A tryptophan flanked by other aromatic side chains marks this site on a DNA alkylation repair enzyme from Haliscomenobacter, with a patch of lysines and arginines farther along the surface. The binder is a 91-residue minibinder. Nothing here is measured in a lab: structures and outcomes are all computed.

Target sequence: MFLVEPYIHKLENLYREHGNPVFAEGASRYMKYRFPYFGVKTPLRRELAAAFVQEHGLPEGEDLKALCRACFDAEYRDIHYFVGDALRKKIKSLDVSFLDVFEELIGVNSWWDSVDFLAPKLVGGLFLRFPEQIPVYTDRWIESDNFWYQRAAIIFQLGYKEKTDAERLFANVLRRADSKEFFVQKGAGWALREYAKVNPVAVQNFVEGHKLPALTAREALRIIKANA

Starting binder: SEYEVNPEYARNFLALLQEQGDEEAIDSHKTAMDFYAQDPESPEQKKFARKFNKFGKKFDANVASFTPEDKADAVDEFSNIADDFFHDLFI

Backbone model:
């Protein structure tokens, strides 16, 4: 029987042992003191996570879902990042039901760091395997009152390159074009800028043909104008 | 070296932020430089330094002719460089 609490306790002890207090204070300050940190930088944190999984295993199915939820309920932000570290390279082994877990986590202890690995890496990876699920989740996310879900609906395909669904990207950006929320405006600009690397003409036509926030338009055109 | 933050570029850009009274951008700049200084030889810090120096060179070459819109665009460009750096550091 897998026990979540002992597993996380061991992980916390490991990260506490290797934490850098100077980095921890800087990270906490940068995240507006929303979270305490042990202070394990990403290269070391990923090494520690991999070694921890090798030694203690990684559960499957419902036990893995419980672990993901419990990680995001933990006090220290380094533990929240373990979900991404442990699962980033294991998307192929996860079934479609993990979309519900990752959707839930986007709304827990939400800030740009968690949303930006959950949406494009974990959810985005599952959507590539289960593309029929994209409208099921993202159509309700773009309509959510929680702007972190709005941002997720816009940025989930950041890494898709040629596989980007431009119609969906443009529709979701337009749906929130009147948003005054910085993270929505910036997320939209970021997603358009990434797609502009693949199809600059489509992005330019979109920005010119619609009224977008100034921040969104500037970011969308940044690479296009740099290459002009 | 292009992989080491040029202190003149850092100083000159900070001066613009201070002139604008942009307290959030000032905090972001100082935070990014503080993180950079902790481990300047790491790959993440070298990548940040390379991007920042390219930005700083362009900034110094053009700042004398900046409109208010150009100044806002420069702040946004730095914000992207810092965001990329912090994504590399945390996730």
């Amino acid at each position: 029987m897998f026990l979540v609490e002992p597993y996380i306790h061991k992980l916390e002890n490991l990260y506490r042992e290797h934490g850098n207090p100077v980095f921890a204070e800087g990270a906490s300050r940068y995240m507006k003191y929303r979270f305490p940190y042990f202070g394990v930088k990403t290269p070391l944190r990923r090494e520690l996570a991999a070694a921890f999984v090798q030694e203690h295993g990684l559960p499957e199915g419902e036990d893995l879902k419980a672990l993901c939820r419990a990680c995001f309920d933990a006090e220290y932000r380094d533990i929240h990042y373990f979900v991404g570290d442990a699962l980033r390279k294991k998307i192929k082994s996860l079934d479609v039901s993990f979309l519900d877990v990752f959707e839930e986590l986007i709304g827990v202890n939400s800030w740009w760091d968690s949303v930006d690995f959950l949406a494009p890496k974990l959810v985005g990876g599952l959507f590539l395997r289960f593309p029929e699920q994209i409208p099921v989740y993202t159509d309700r996310w773009i309509e959510s009152d929680n702007f972190w879900y709005q941002r997720a609906a816009i940025i989930f395909q950041l890494g898709y390159k040629e596989k980007t669904d431009a119609e969906r990207l443009f529709a979701n950006v337009l749906r929130r074009a009147d948003s005054k929320e910085f993270f929505v405006q910036k997320g939209a600009g970021w997603a358009l800028r990434e797609y502009a690397k693949v199809n600059p003409v489509a992005v330019q036509n979109f920005v010119e043909g619609h009224k977008l926030p100034a921040l969104t338009a500037r970011e969308a055109l940044r690479i296009i104008k740099a290459n002009a | 070296s292009e992989y080491e933050v040029n202190p003149e570029y850092a100083r000159n850009f900070l001066a613009l932020l201070q002139e604008q009274g942009d307290e959030e951008a000032i905090d972001s700049h100082k935070t990014a430089m503080d993180f950079y200084a902790q481990d300047p030889e790491s790959p993440e810090q070298k990548k940040f330094a390379r991007k920042f120096n390219k930005f700083g060179k362009k900034f110094d070459a053009n700042v004398a002719s900046f409109t208010p819109e150009d100044k806002a665009d420069a702040v946004d460009e730095f914000s992207n460089i810092a965001d990329d750096f912090f994504h590399d550091l945390f996730i």

The binder's helix 2 lies along target residues Val22 to Tyr30, while helix 4 runs from the basic patch around target Arg218 and Arg222 to that tryptophan, Trp112. Each mutant is compared with its parent, the best design so far.

The first swap is p.Glu77Leu in helix 4, where the glutamate only grazes target Arg222. Predicted engagement of the target is about unchanged, so the parent stays. Leu77 rests against Arg222, but binder Asn80 loses its hydrogen bond to target Lys186, perhaps cancelling any gain.

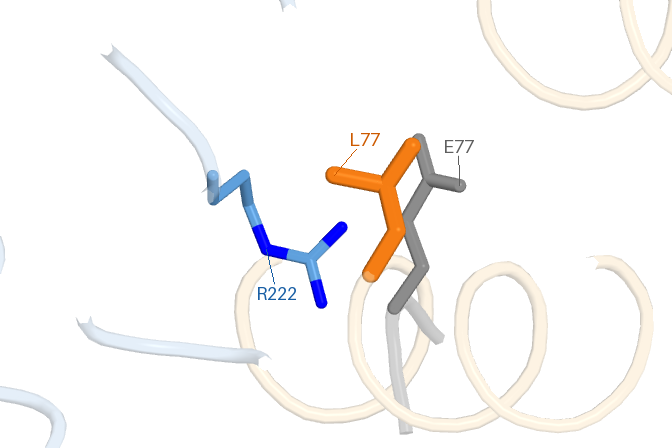
The p.Glu77Leu swap, with the old side chain gray, the new one orange and target Arg222 blue. Throughout, dashed lines are the polar contacts of just the one model drawn; a bond that most other predictions lack is treated as absent in the text.

Next, p.Gln38Tyr and p.Phe86Met replace a helix 2 glutamine touching target Val22 and a helix 4 ring touching target Tyr30 and Trp112. Computationally, this mutant binds comparably to the parent and is set aside. Tyr38 adds contact with target Phe23 and Lys41, while Met86 gives up Trp112, possibly an even trade.

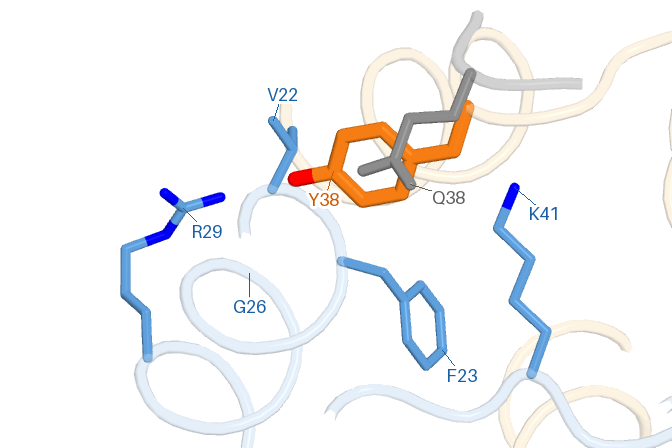
The p.Gln38Tyr swap near target Val22, Phe23 and Lys41.

In helix 4, p.Asp73Tyr replaces an aspartate salt-bridged to target Arg222. The mutant is much like the parent in predicted binding and is not kept. The ring lies against the same arginine, so packing may substitute for charge pairing.

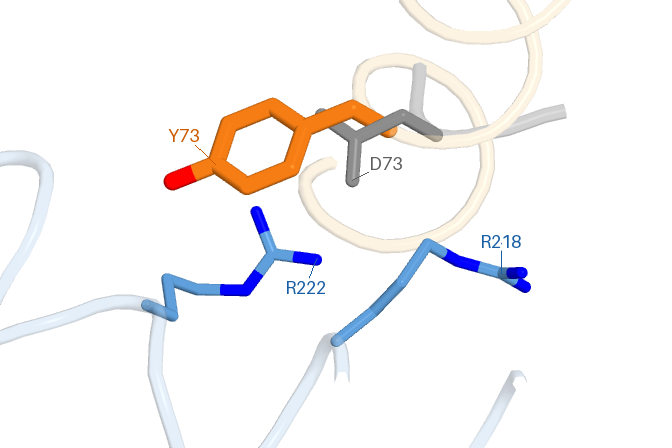
The p.Asp73Tyr swap beside target Arg218 and Arg222.

The pair p.Asp76Glu and p.Phe86Trp alters an aspartate bridged to target Arg218 and the ring on target Tyr30 and Trp112. With both, the binder is predicted to hold the target far less firmly, and the parent stands. Glu76 keeps the bridge and Trp86 reaches more of the target, but binder Phe90 loses Tyr30 and Trp112, and binder His87 loses its hydrogen bond to target Asp116. The indole may crowd its neighbours, though this pair cannot establish that.

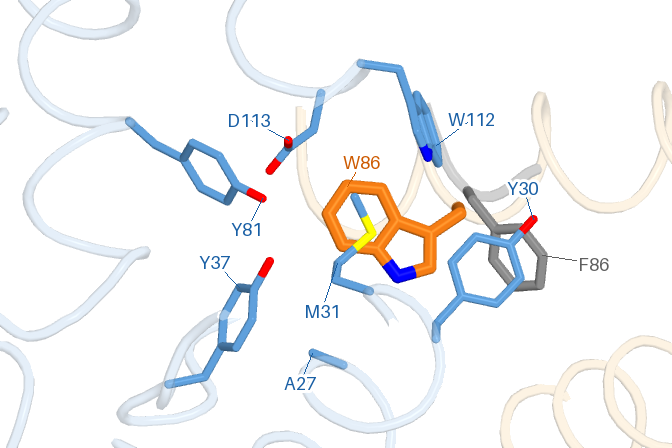
The p.Phe86Trp swap among target Tyr30, Met31, Tyr37 and Trp112.

In helix 2, p.Glu24Arg reverses the charge of a residue with no lasting target contact. Predicted engagement intensifies, and this mutant becomes the parent. Arg24 lies against target Phe182, plausibly helping because the flat, positive guanidinium group suits an aromatic ring.

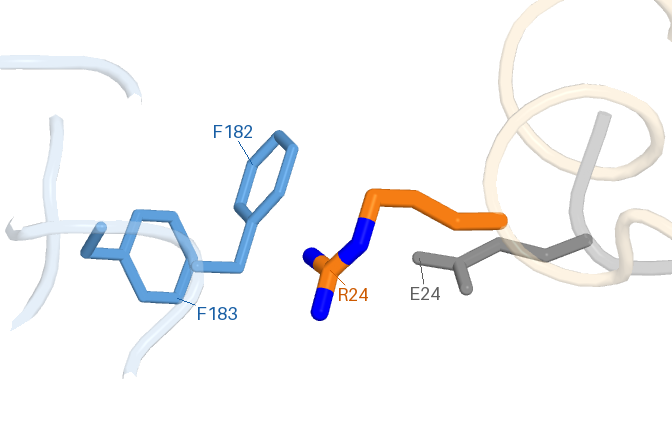
The p.Glu24Arg swap with target Phe182 and Phe183.

Then p.Arg24Tyr alters that contact while p.Ile91Arg replaces the C-terminal residue, nestled among target Tyr81, Asp113, Asp116 and Phe117. Computed binding compares very unfavorably with the parent's, so both are dropped. Tyr24 leaves Phe182 for target Lys32, and Arg91 no longer packs against the aspartates and forms no salt bridge with them. Binder His87 and Phe90 also lose contacts, but either swap could be responsible.

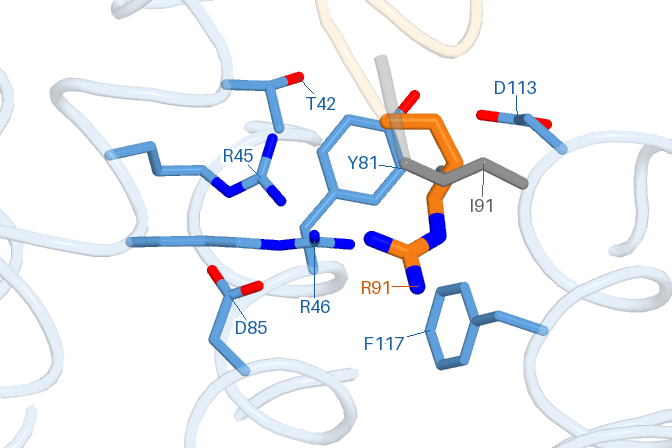
The p.Ile91Arg swap near target Arg45, Arg46, Tyr81 and Phe117.

The swap p.Ser28Tyr enlarges a helix 2 serine that just brushes target Tyr30. This mutant is a weaker predicted binder than the parent, so serine stays. Tyr28 packs and hydrogen-bonds with Tyr30, and these added contacts do not explain the loss.

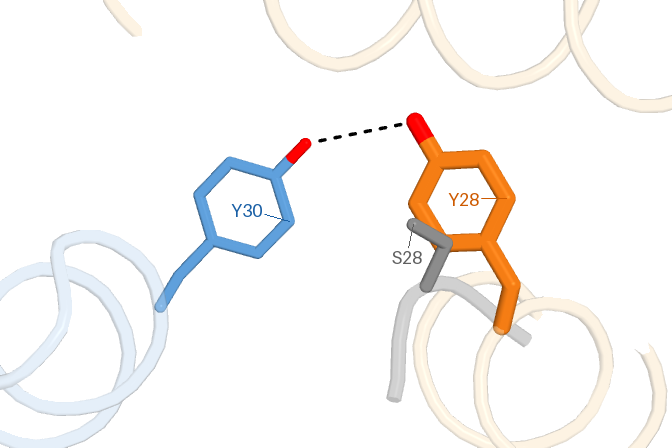
The p.Ser28Tyr swap next to target Tyr30.

On its own, p.Asp76Glu lengthens the acid that pairs with target Arg218 and sits near target Glu219. The modelled binder holds the target about as firmly, leaving the parent in place. Glu76 now bridges to target Lys186 but still faces Glu219's like charge. This points to Trp86 as the likelier problem in the earlier pair, although the parent differs.

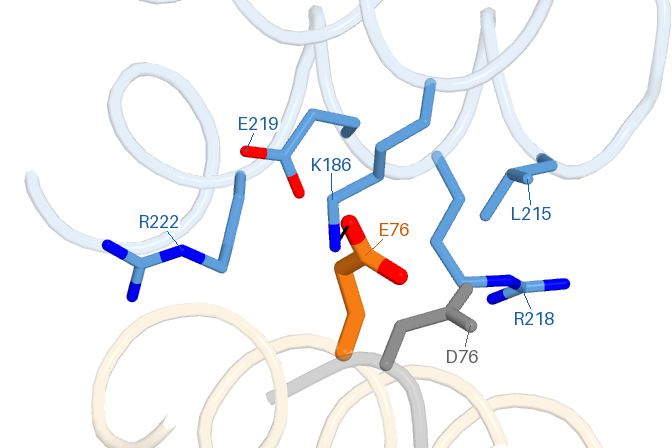
The p.Asp76Glu swap with target Lys186, Arg218 and Glu219.

With p.Asp76Tyr, the same salt-bridging aspartate becomes aromatic. Predicted engagement wanes sharply, and the swap is dropped. Tyr76 packs against target Arg218 and hydrogen-bonds to Glu219, while binder Asn80 loses its own bond to Glu219 and binder Phe86 leaves target Trp112. The rigid ring may unseat helix 4.

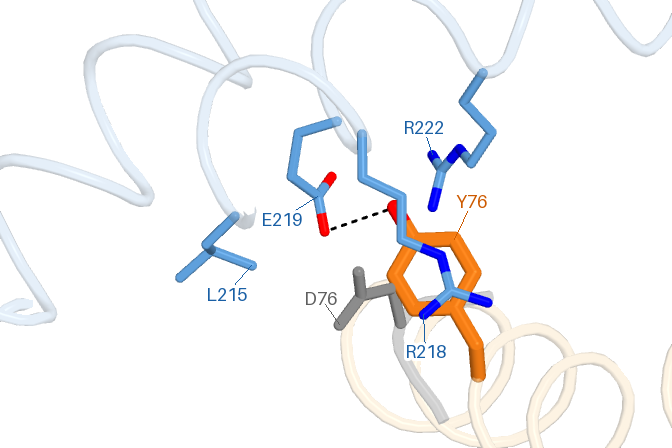
The p.Asp76Tyr swap with target Arg218, Glu219 and Arg222.

Another mutant combines p.Thr31Trp, at a helix 2 residue touching target Tyr30, with p.Asp76Glu at the Arg218 bridge. Computationally it binds comparably to the parent, which is retained. Trp31 covers target Arg29 and Tyr30, and Glu76 bridges to target Arg218 and Arg222. Losses elsewhere, including binder Arg24's contact with Phe182, may offset this.

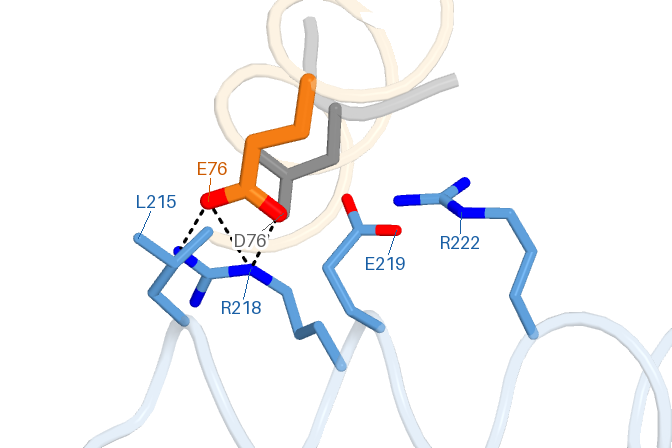
The p.Asp76Glu swap among target Leu215, Arg218, Glu219 and Arg222.

The single swap p.Thr31His replaces that threonine on target Tyr30. This mutant is a stronger predicted binder and takes over as parent. His31 touches both Arg29 and Tyr30, and binder Phe35 and Phe90 also settle against Tyr30. A modest ring seems to fill the space without disturbing other contacts.

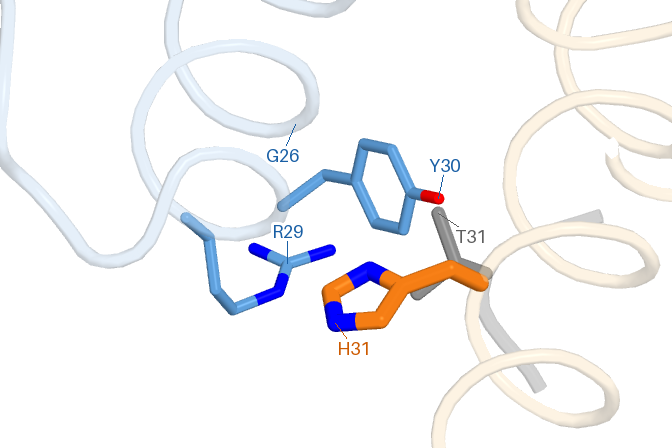
The p.Thr31His swap beside target Gly26, Arg29 and Tyr30.

At the C terminus, p.Ile91Tyr replaces the isoleucine lying against target Tyr81, Asp113, Asp116 and Phe117. With it, the binder is expected to hold the target much less firmly, so isoleucine remains. Tyr91 hydrogen-bonds to the Asp113 backbone but loses Tyr81 and Asp116, suggesting a pocket shaped for a compact, branched side chain.

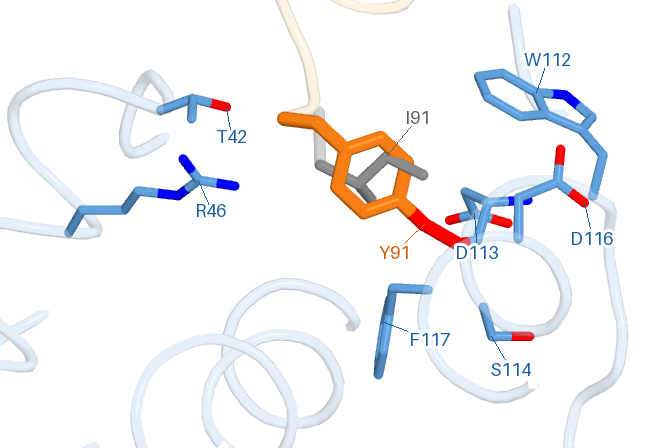
The p.Ile91Tyr swap near target Asp113, Asp116 and Phe117.

Together, p.Glu44Ala in helix 3 and p.Asp76Leu remove acids bridged to target Lys41 and Arg218, respectively. Predicted engagement strengthens, and both pass into the new parent. Ala44 makes no persistent contact, while Leu76 lies against target Arg218, Glu219 and Arg222, and binder Glu69 and Asp73 gain bridges to target Lys225. Better packing and less repulsion from Glu219 could contribute, but neither swap is tested alone.

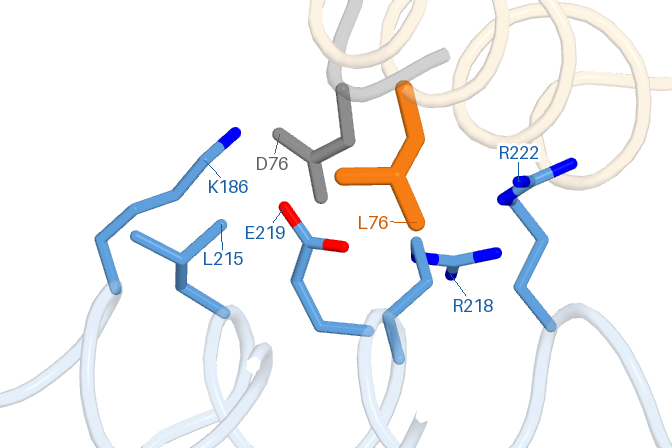
The p.Asp76Leu swap with target Arg218, Glu219 and Arg222.

Nearby, p.Ala72Asp and p.Asp73Trp change an alanine touching target Arg218 and an aspartate bridged to Arg218 and Lys225. Computed binding is comparable to the parent's, and neither is kept. Asp72 takes over the Arg218 bridge and Trp73 spreads across the basic patch and target Leu221, perhaps compensating for the lost Lys225 bridges.

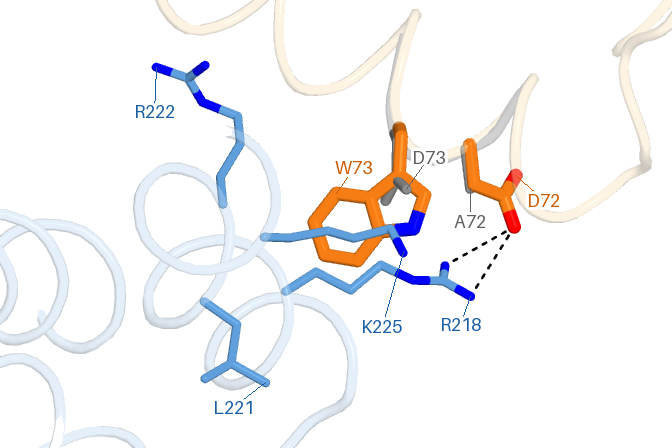
The p.Ala72Asp and p.Asp73Trp swaps with target Arg218, Leu221, Arg222 and Lys225.

The pair p.Leu76Tyr and p.Ile91Phe replaces the leucine on target Arg218, Glu219 and Arg222 and the isoleucine in the Tyr81 pocket. This mutant is a far weaker predicted binder and is discarded. Tyr76 loses Arg222, and Phe91 trades Tyr81 for target Trp112. The effects cannot be separated, but both echo the poor results of tyrosine alone at each position.

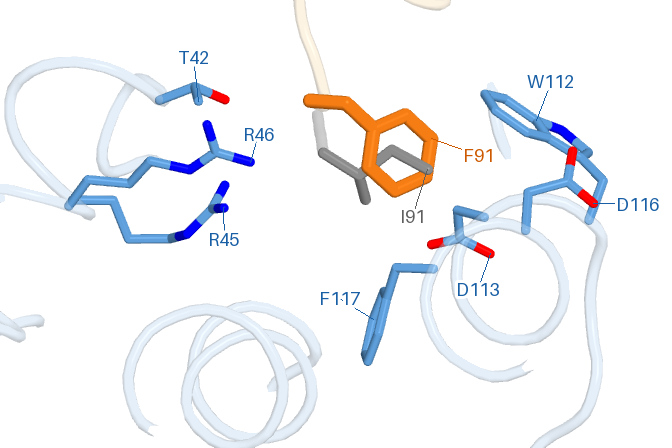
The p.Ile91Phe swap near target Trp112, Asp113, Asp116 and Phe117.

At the end of helix 4, p.Phe90Thr shrinks a side chain surrounded by target Phe23, Ala27, Tyr30, Met31 and Trp112. The modelled binder holds the target less firmly, so phenylalanine stays. Thr90 makes backbone hydrogen bonds but packs only against target Tyr81, probably leaving the hydrophobic hollow underfilled.

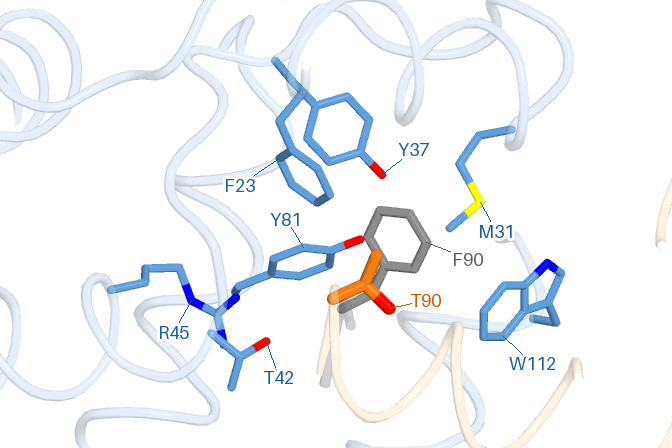
The p.Phe90Thr swap among target Phe23, Met31, Tyr81 and Trp112.

The swaps p.Leu76Glu and p.Asn80Asp replace the leucine on the basic patch and an asparagine that hydrogen-bonds to target Glu219 and touches Arg222. Predicted engagement persists about unchanged, and the parent stays. Both acids bridge to target Lys186, and Asp80 also to Arg193 and Arg222, but their closeness to Glu219 may cancel the benefit.

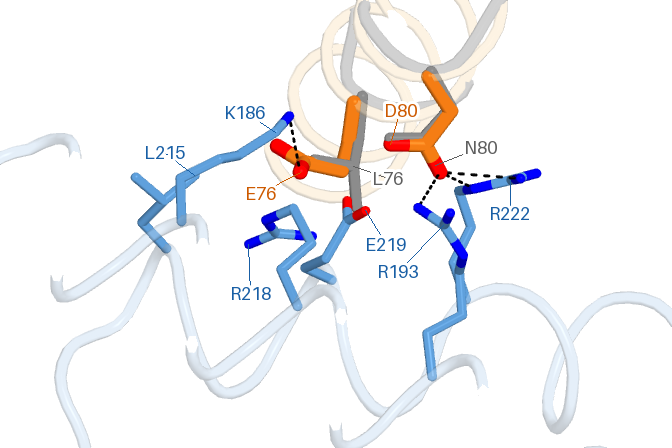
The p.Leu76Glu and p.Asn80Asp swaps with target Lys186, Arg193, Glu219 and Arg222.

The best design of the series carries p.Glu24Arg, p.Thr31His, p.Glu44Ala and p.Asp76Leu. Its predicted binding is far better than the starting binder's, and its interface is modelled with confidence.

Final binder: SEYEVNPEYARNFLALLQEQGDERAIDSHKHAMDFYAQDPESPAQKKFARKFNKFGKKFDANVASFTPEDKADAVLEFSNIADDFFHDLFI

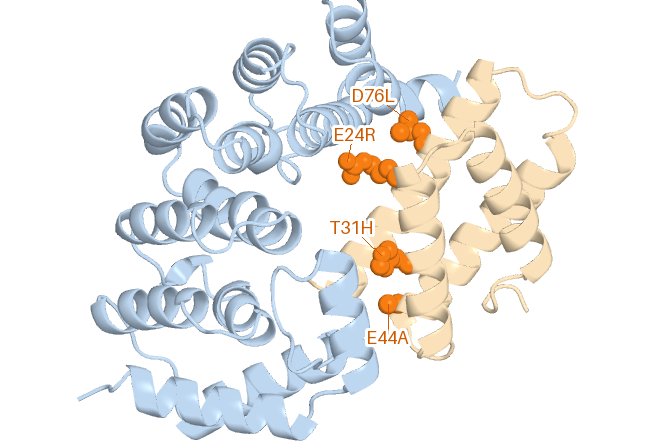
The final complex, with the target pale blue, the binder pale orange and side chains that differ from the start as orange spheres.

The predictions favor a binder whose C-terminal end fits closely around target Trp112: Phe86 and His87 against the tryptophan, Phe90 in the hydrophobic hollow, and a compact, branched Ile91 against target Tyr81 and Phe117. On helix 2 they favor arginine at 24, facing target Phe182, and histidine at 31, on target Arg29 and Tyr30.

The basic patch is more forgiving, accepting either acids or hydrophobic packing at binder positions 73 and 77. Leucine at 76 is favored together with alanine at 44, though acids are tolerated at 76, and extra salt bridges there bring no clear predicted gain. The predictions argue against tyrosine at 28, 76 or 91 and threonine at 90. Tryptophan at 86 and arginine or phenylalanine at 91 also look unfavorable, although each appears only alongside another swap.